# Side-chain changes in a nanobody against a CENP-V/GFA domain-containing protein

The target is a CENP-V/GFA domain-containing protein from Agaricomycotina.

Target sequence: MPHQGSCLCGQTKITIASDQQQQLICHCLDCRQTSGSAFATNAIVLQKDVTITGPIKTYESKAATGNIVTRVFCGICGSAISHKSAYFGDKQAVQTGNFADFAKIPFLAEIFIKDRWTGLAPIEGAAQVQANP

Starting nanobody, numbered sequentially along the chain: QWQLVESGGGLVQAGGSLRLSCTASGFTDRILMMGWYRQTAGNEREWVAFITSGGRTNYADSVKGRFTISRDNAKNTVYLQMNSLKPEDTAVYYCAANTLKEGPYPIFDEYWGQGTPVTVSS

In silico complex, binder last:
């Protein structure tokens, strides 16, 4: 079943054409700063299955690994929409907070758990991933 | 080479039961979750049930209370016990695995088996 999402102001729309039954928590600093929160929630989705329409803007930053990360956000309200880099290959990370139906979708994993804030407990049943070599 | 091998499909009367099995082998990436999807002709695959490596289960509303997913970690095998089968459960059932490749940035992928047909006669 496809998923429909929108930004805070409603002008950026996001469709995921594939049936997503999992999502992830990322605790890394970049995800915290771009979401304005202790973590971000993401679905890793094939780029061909994602449609984003509306007044978007992008920001590029360099990850510690040297990869360029392109982040997409609504140019009017600032809502974080998605991000991608070479590590994602033909996929991208879509910010699931913009989708009401993701409230029912469980977390498969938490990544960059070394950066988890001390006030947060691990999510029961989610894989705990450091993301180090 | 990775494999997901389904078995246990077949023909069964409405109200009957079947037990599907799926064995994963040859994966170099860590399997975080395994589950079942089904597909009827001309339609998209729909999820049925999944189970995580930690044992957490989830079910589609259409099968809740009738189907049970379980796993045997020693055999890398998941099972779908299908009870109280209905003609609308007729489909090809696909095993799926969600994997994690660790590294500087984790990579998540999803893989499907070849499918096992299930026919529920009225």
């Amino acid at each position: 079943m496809p998923h429909q999402g929108s930004c805070l102001c409603g002008q950026t729309k996001i469709t995921i054409a594939s049936d997503q039954q999992q999502q992830l928590i990322c605790h890394c600093l970049d995800c915290r700063q771009t979401s304005g929160s202790a973590f971000a929630t993401n679905a890793i989705v094939l780029q061909k299955d994602v449609t984003i329409t509306g007044p978007i803007k992008t920001y590029e930053s360099k990850a510690a690994t040297g990869n360029i990360v392109t982040r997409v956000f609504c140019g009017i309200c600032g809502s974080a929409i998605s991000h991608k880099s070479a590590y994602f290959g033909d996929k991208q990370a879509v910010q699931t907070g913009n989708f009401a139906d993701f409230a029912k979708i469980p977390f498969l994993a938490e990544i960059f758990i070394k950066d988890r804030w001390t006030g947060l407990a691990p999510i029961e049943g989610a894989a705990q991933v450091q993301a180090n070599p | 080479q990775w494999q997901l091998v389904e078995s246990g499909g077949g023909l069964v009367q409405a109200g009957g039961s079947l037990r599907l099995s799926c064995t994963a082998s040859g994966f170099t990436d860590r399997i975080l979750m395994m589950g079942w999807y089904r597909q009827t002709a001309g339609n998209e695959r729909e999820w049925v049930a999944f189970i995580t490596s930690g044992g957490r289960t989830n079910y589609a509303d259409s099968v809740k209370g009738r189907f049970t997913i379980s796993r045997d970690n020693a055999k890398n095998t998941v099972y779908l016990q299908m009870n109280s089968l209905k003609p609308e459960d007729t489909a090809v059932y696909y095993c799926a695995a969600n994997t994690l490749k660790e590294g500087p940035y984790p990579i998540f992928d999803e893989y499907w088996g070849q499918g096992t047909p299930v026919t529920v006669s009225s």

All structures here are computed models, and every binding outcome is a prediction drawn from them, not a measurement.

(1) The first mutant combines T52->R in CDR2 with F108->P in CDR3, and it ranks higher than the starting design. Where T52 has no lasting contact, R52 hydrogen-bonds to the backbone of target F107 and G125, plausibly thanks to its longer reach. P108 keeps the packing on target L24 and the backbone hydrogen bond to K91, while trading A109 and I111 for I44. Either change could be responsible, and both carry forward as the reference.

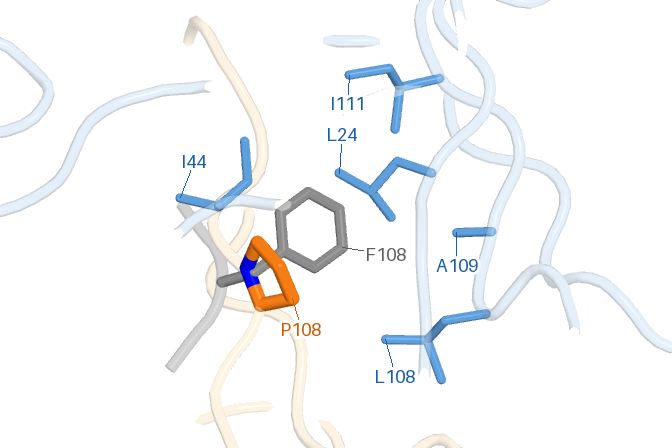
F108->P beside target L24, I44, A109 and I111, with the old side chain gray, the new one orange and target residues blue. Each close-up shows one of several predicted models, with close polar atoms joined by dashes; the text follows the consensus of the predictions, so the two can differ.

(2) With L100->W and G103->W in CDR3, the design ranks far lower than the reference. In the reference, L100 rests on target V129, and G103 shares a backbone-to-backbone hydrogen bond with target N132. The mutant has no reliable modeled position, so crowding by two bulky rings is only a possible explanation.

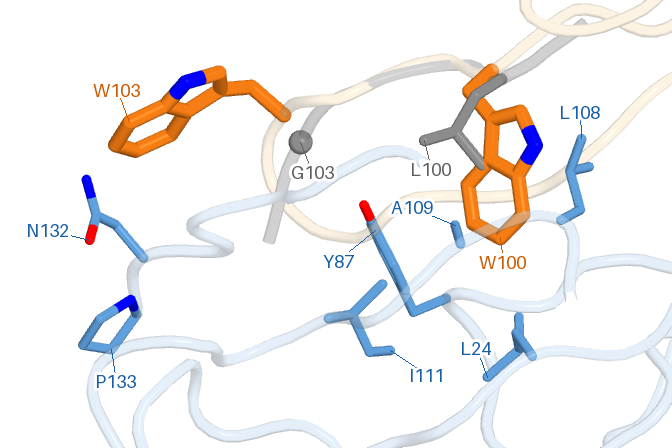
L100->W and G103->W near target L108, I111 and N132.

(3) Pairing L100->Y with I107->K also ranks far lower. The original aliphatic side chains lie against target V129 and Y87, respectively, and the model cannot place the mutant with confidence. A larger ring and a charged amine may be poor substitutes at these hydrophobic contacts.

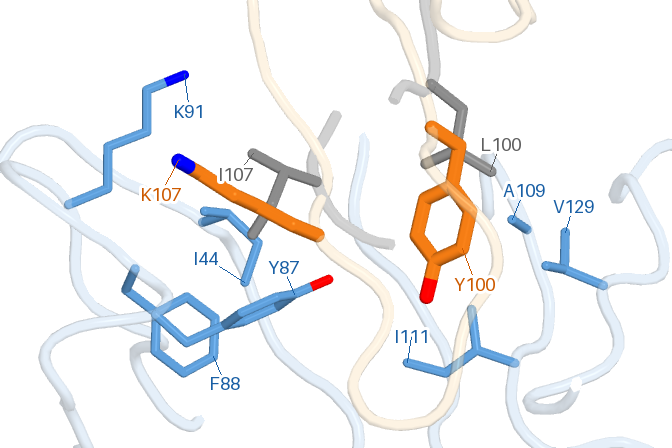
L100->Y and I107->K with target Y87, F88 and V129.

(4) P108->V and D109->E together rank lower. E109 preserves the salt bridge to target K91, but V108 gives up the backbone hydrogen bond to that lysine and touches target L24 and L108 instead of L24 and I44. Farther away, binder R52 lets go of target G125. These losses may outweigh new hydrogen bonds from binder W47.

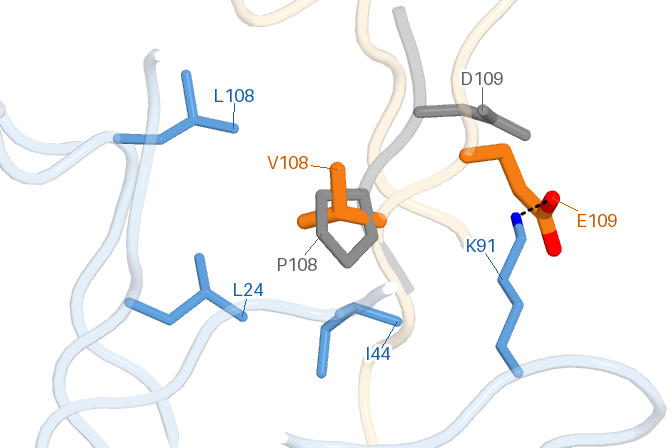
P108->V and D109->E among target L24, I44, K91 and L108.

(5) A mutant carrying L32->Q, Y105->M and P106->M ranks far lower and yields no dependable complex. In the reference, L32 in CDR1 meets target L108 and A127, while binder P106 meets I111 and A131. Y105 nestles among target I44, Y87, F88, I111 and F112 and hydrogen-bonds to N42. Flexible methionines probably reproduce neither the aromatic face nor the proline's rigidity, though the polar glutamine could also contribute.

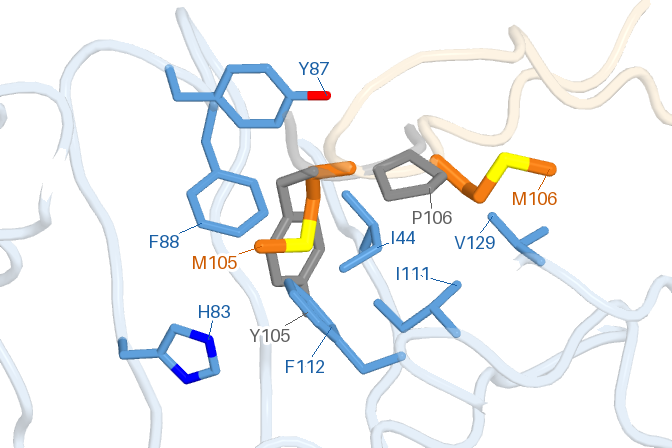
Y105->M and P106->M beside target Y87, F88, I111 and F112.

(6) The combination of R52->G, R56->K and G103->V ranks lower. Glycine has no side chain to replace the arginine's hydrogen bonds to target F107 and G125. K56 only grazes target E124, against which R56 rests, and V103 loses the backbone hydrogen bond to target N132. Contacts thin at all three sites, so none can be singled out.

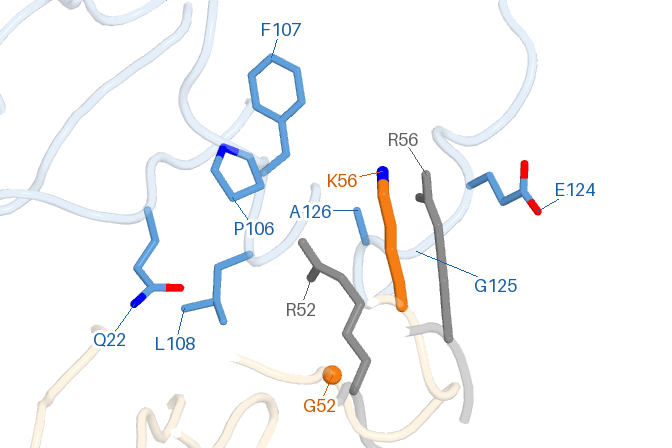
R52->G and R56->K near target F107, E124 and G125.

(7) Making L100->F alongside P106->A leaves the design ranking far lower, with no trustworthy placement. The changes alter the residues that cover target V129, I111 and A131. All three mutants with an aromatic residue at 100 have now fallen sharply, which suggests limited room there, although each includes a second change.

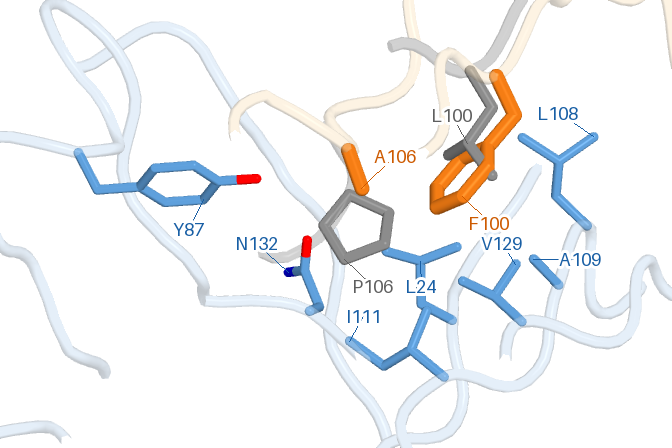
L100->F and P106->A with target Y87, I111 and V129.

(8) R56->I with T99->V ranks about level with the reference, which stays in place. Isoleucine leans on target E124 as arginine does, and binder position 99 merely brushes target L108 either way. A positive charge at 56 therefore seems dispensable in this setting, despite the neighboring acid.

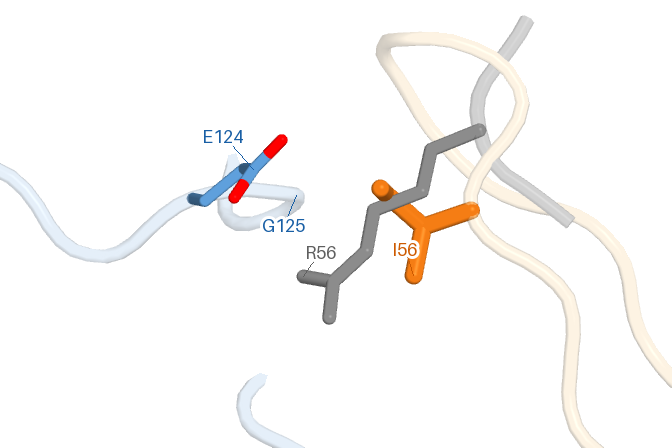
R56->I beside target E124 and G125.

(9) Reverting R52->T while adding E110->L gives a mutant that ranks lower. Threonine loses both hydrogen bonds to the target backbone, and binder L100 slips off target V129. Since neither residue at 110 has a steady target contact, losing the arginine is the likelier cause.

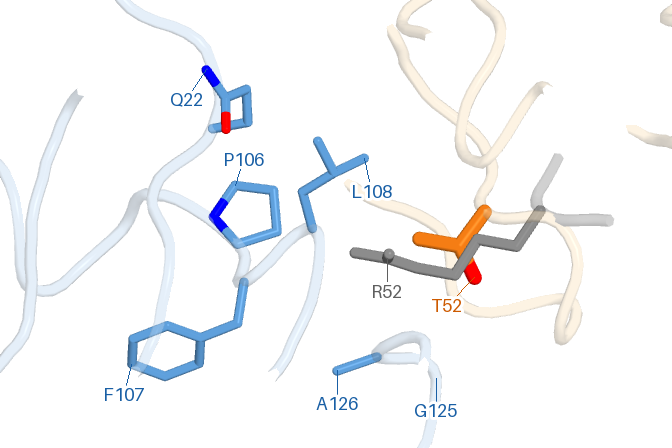
R52->T near target F107, L108 and G125.

(10) Next come Y105->H and P106->K, which rank far lower. No convincing complex emerges to show new contacts. Histidine offers less surface than tyrosine to target Y87, F88 and F112, and lysine brings charge and flexibility to where proline meets target I111. Either could unsettle the loop.

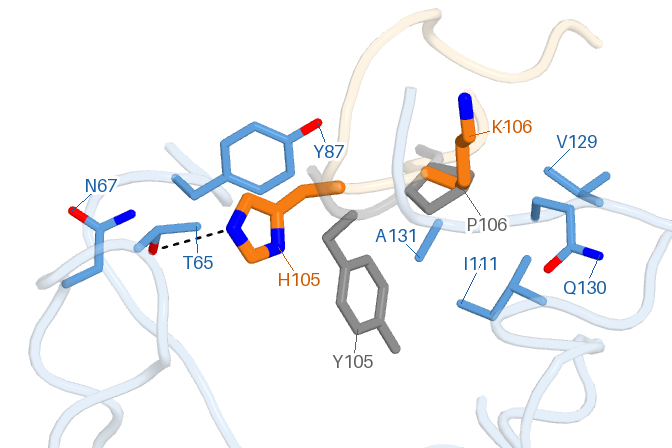
Y105->H and P106->K with target Y87, I111 and A131.

(11) The changes L32->M, P104->L and Y105->I rank far lower, again without a reliable placement. Besides altering the contacts at 32 and 105, they remove a proline that lies against target T65, Y87 and P133. All three replacements are hydrophobic, so shape appears to matter beyond nonpolar character alone.

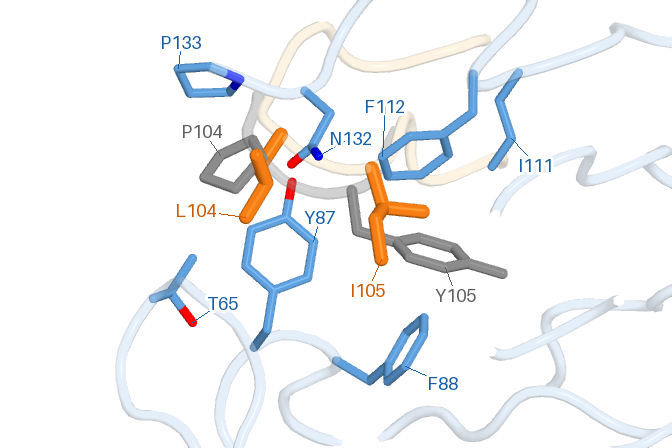
P104->L and Y105->I among target T65, Y87, F112 and P133.

(12) With M33->V in CDR1 and E110->Q, the mutant ranks higher and becomes the reference. Position 33 moves its contact from target Q22 to L108, a natural partner for valine, while binder W47 and F50 settle against target Q21. Q110 makes no persistent contact, but removing a charge could act indirectly. The hydrogen bond from binder Y105 to target N42 disappears, so it seems inessential.

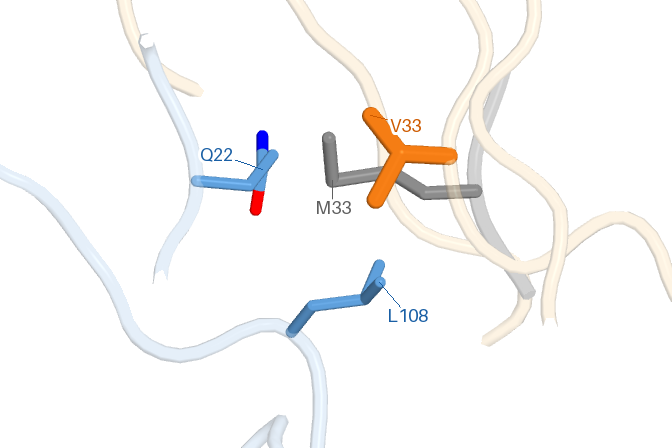
M33->V with target Q22 and L108.

(13) Applied to that reference, V33->Q, G103->E and P108->F rank higher, and all three carry forward. Q33 keeps the packing on target L108 while its amide hydrogen-bonds to Q22. The restored F108 spans target L24, A109 and I111, though the backbone hydrogen bond to K91 is lost. E103 gives up the bond to target N132, and framework residues Y37 and W47 gain hydrogen bonds to target D19. The credit cannot be divided among the changes.

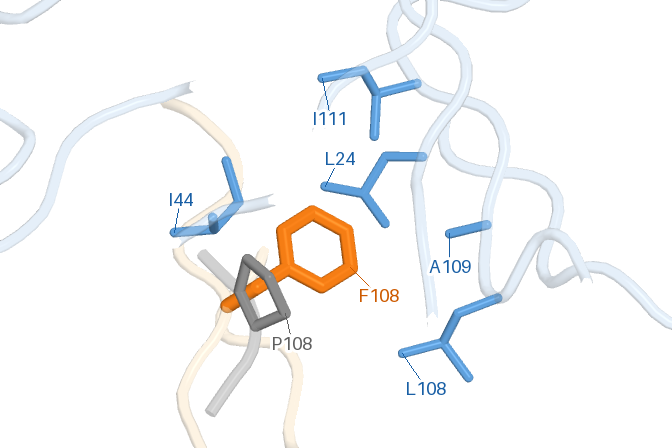
P108->F beside target L24, I44, A109 and I111.

(14) Q33->M, R52->T and P104->W rank far lower than the new reference. M33 and T52 still touch target L108, but the hydrogen bonds from these positions to target Q22, F107 and G125 vanish. Where P104 only skims the target, W104 presses on A64, T65, F112 and P133, and the binder shifts position. The added packing apparently cannot make up for what is lost.

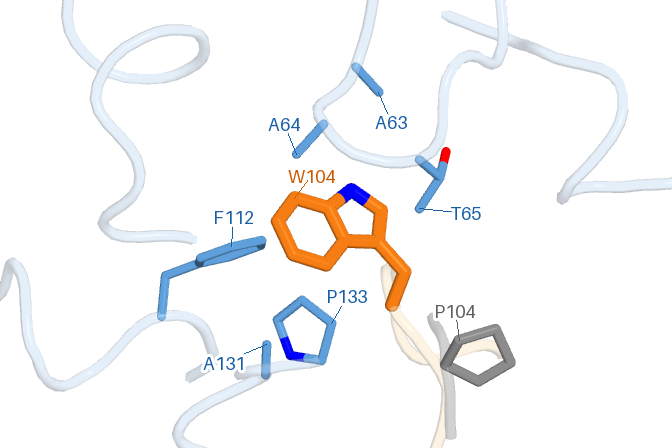
P104->W near target A64, T65, F112 and P133, with the old binder laid onto the new pose.

(15) A mutant with R52->K and F108->Q ranks far lower and cannot be placed with confidence. Lysine keeps the charge but lacks the branched guanidinium group that can bridge target F107 and G125. Glutamine presumably suits the nonpolar patch of target L24, A109 and I111 poorly.

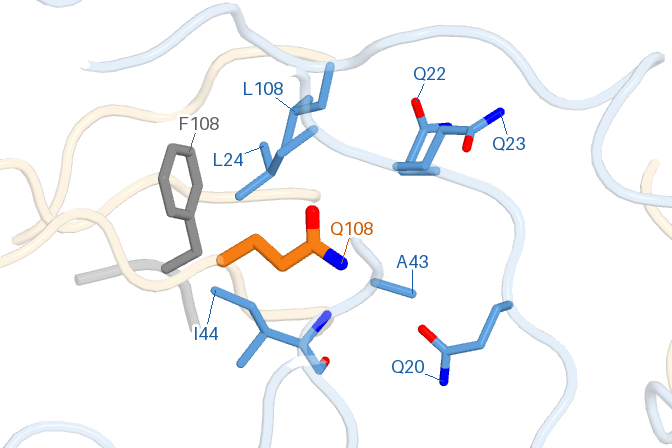
F108->Q with target Q22, L24 and I44.

(16) Combining Q33->K with R52->T likewise ranks far lower. Both replaced side chains hydrogen-bond to the target and lie against its L108. The modeled complex is too uncertain to show what takes their place, but losing two polar anchors is a reasonable explanation.

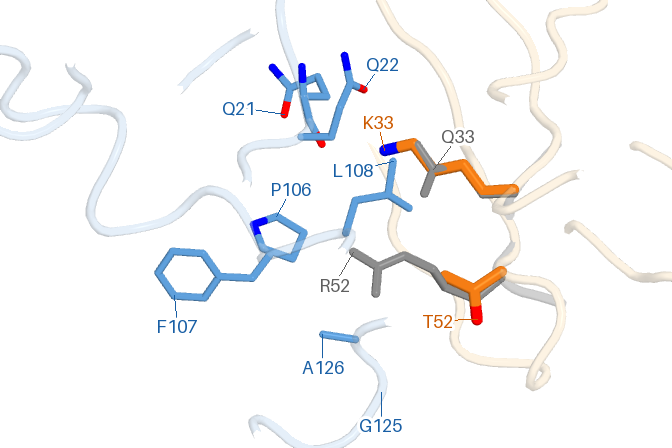
Q33->K and R52->T near target Q22, F107, L108 and G125, with the mutant laid onto the earlier design's pose.

(17) R52->I together with F108->T ranks lower. I52 touches target P106 but cannot make the arginine's hydrogen bonds. T108 keeps target L24 and regains the backbone bond to K91, yet loses A109 and I111. Binder Q33 also swaps its hydrogen bond from target Q22 to the backbone of Q21. The smaller side chains appear to engage too little of the target.

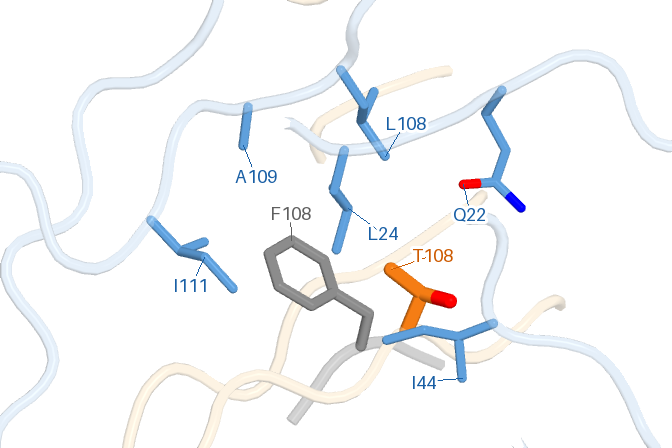
F108->T beside target L24, A109 and I111.

The best design overall is mutant 13, which ranks far higher than the start and has a confidently predicted interface. Its net changes are M33->Q, T52->R, G103->E and E110->Q.

Final sequence: QWQLVESGGGLVQAGGSLRLSCTASGFTDRILQMGWYRQTAGNEREWVAFIRSGGRTNYADSVKGRFTISRDNAKNTVYLQMNSLKPEDTAVYYCAANTLKEEPYPIFDQYWGQGTPVTVSS

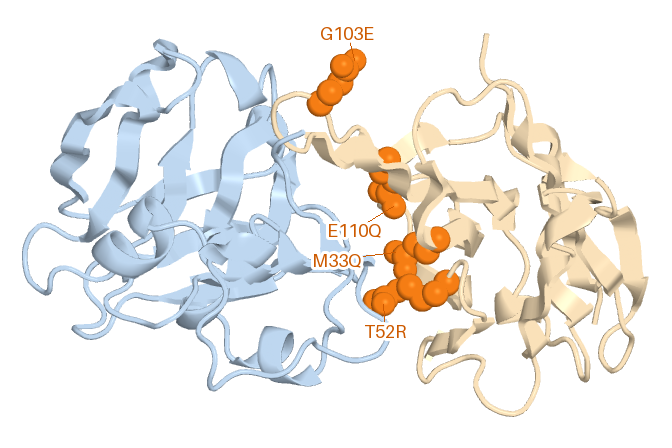
The whole final complex, with the target pale blue, the binder pale orange and side chains that differ from the start as orange spheres.

Against this target, the predictions favor a CDR3 with closely fitted hydrophobic side chains: L100 on target V129, Y105 against Y87 and F112, P106 on I111 and A131, I107 on Y87, and F108 across L24, A109 and I111. Proline is also workable at 108, and an acid at binder position 109 pairs with target K91.

Outside CDR3, they favor an arginine at 52 that reaches the backbone of target F107 and G125, a glutamine at 33 that bonds to target Q22, and a leucine at 32 against target L108. Binder Y37, W47 and F50 add contacts around target D19 and Q21, while positions 56, 99 and 110 seem more permissive.

The predictions disfavor replacing binder R52, Y105 or P106, putting aromatic residues at 100 or bulkier ones at 104, and making 108 polar. Because every mutant combines changes, each of these preferences is an inference from the overall pattern.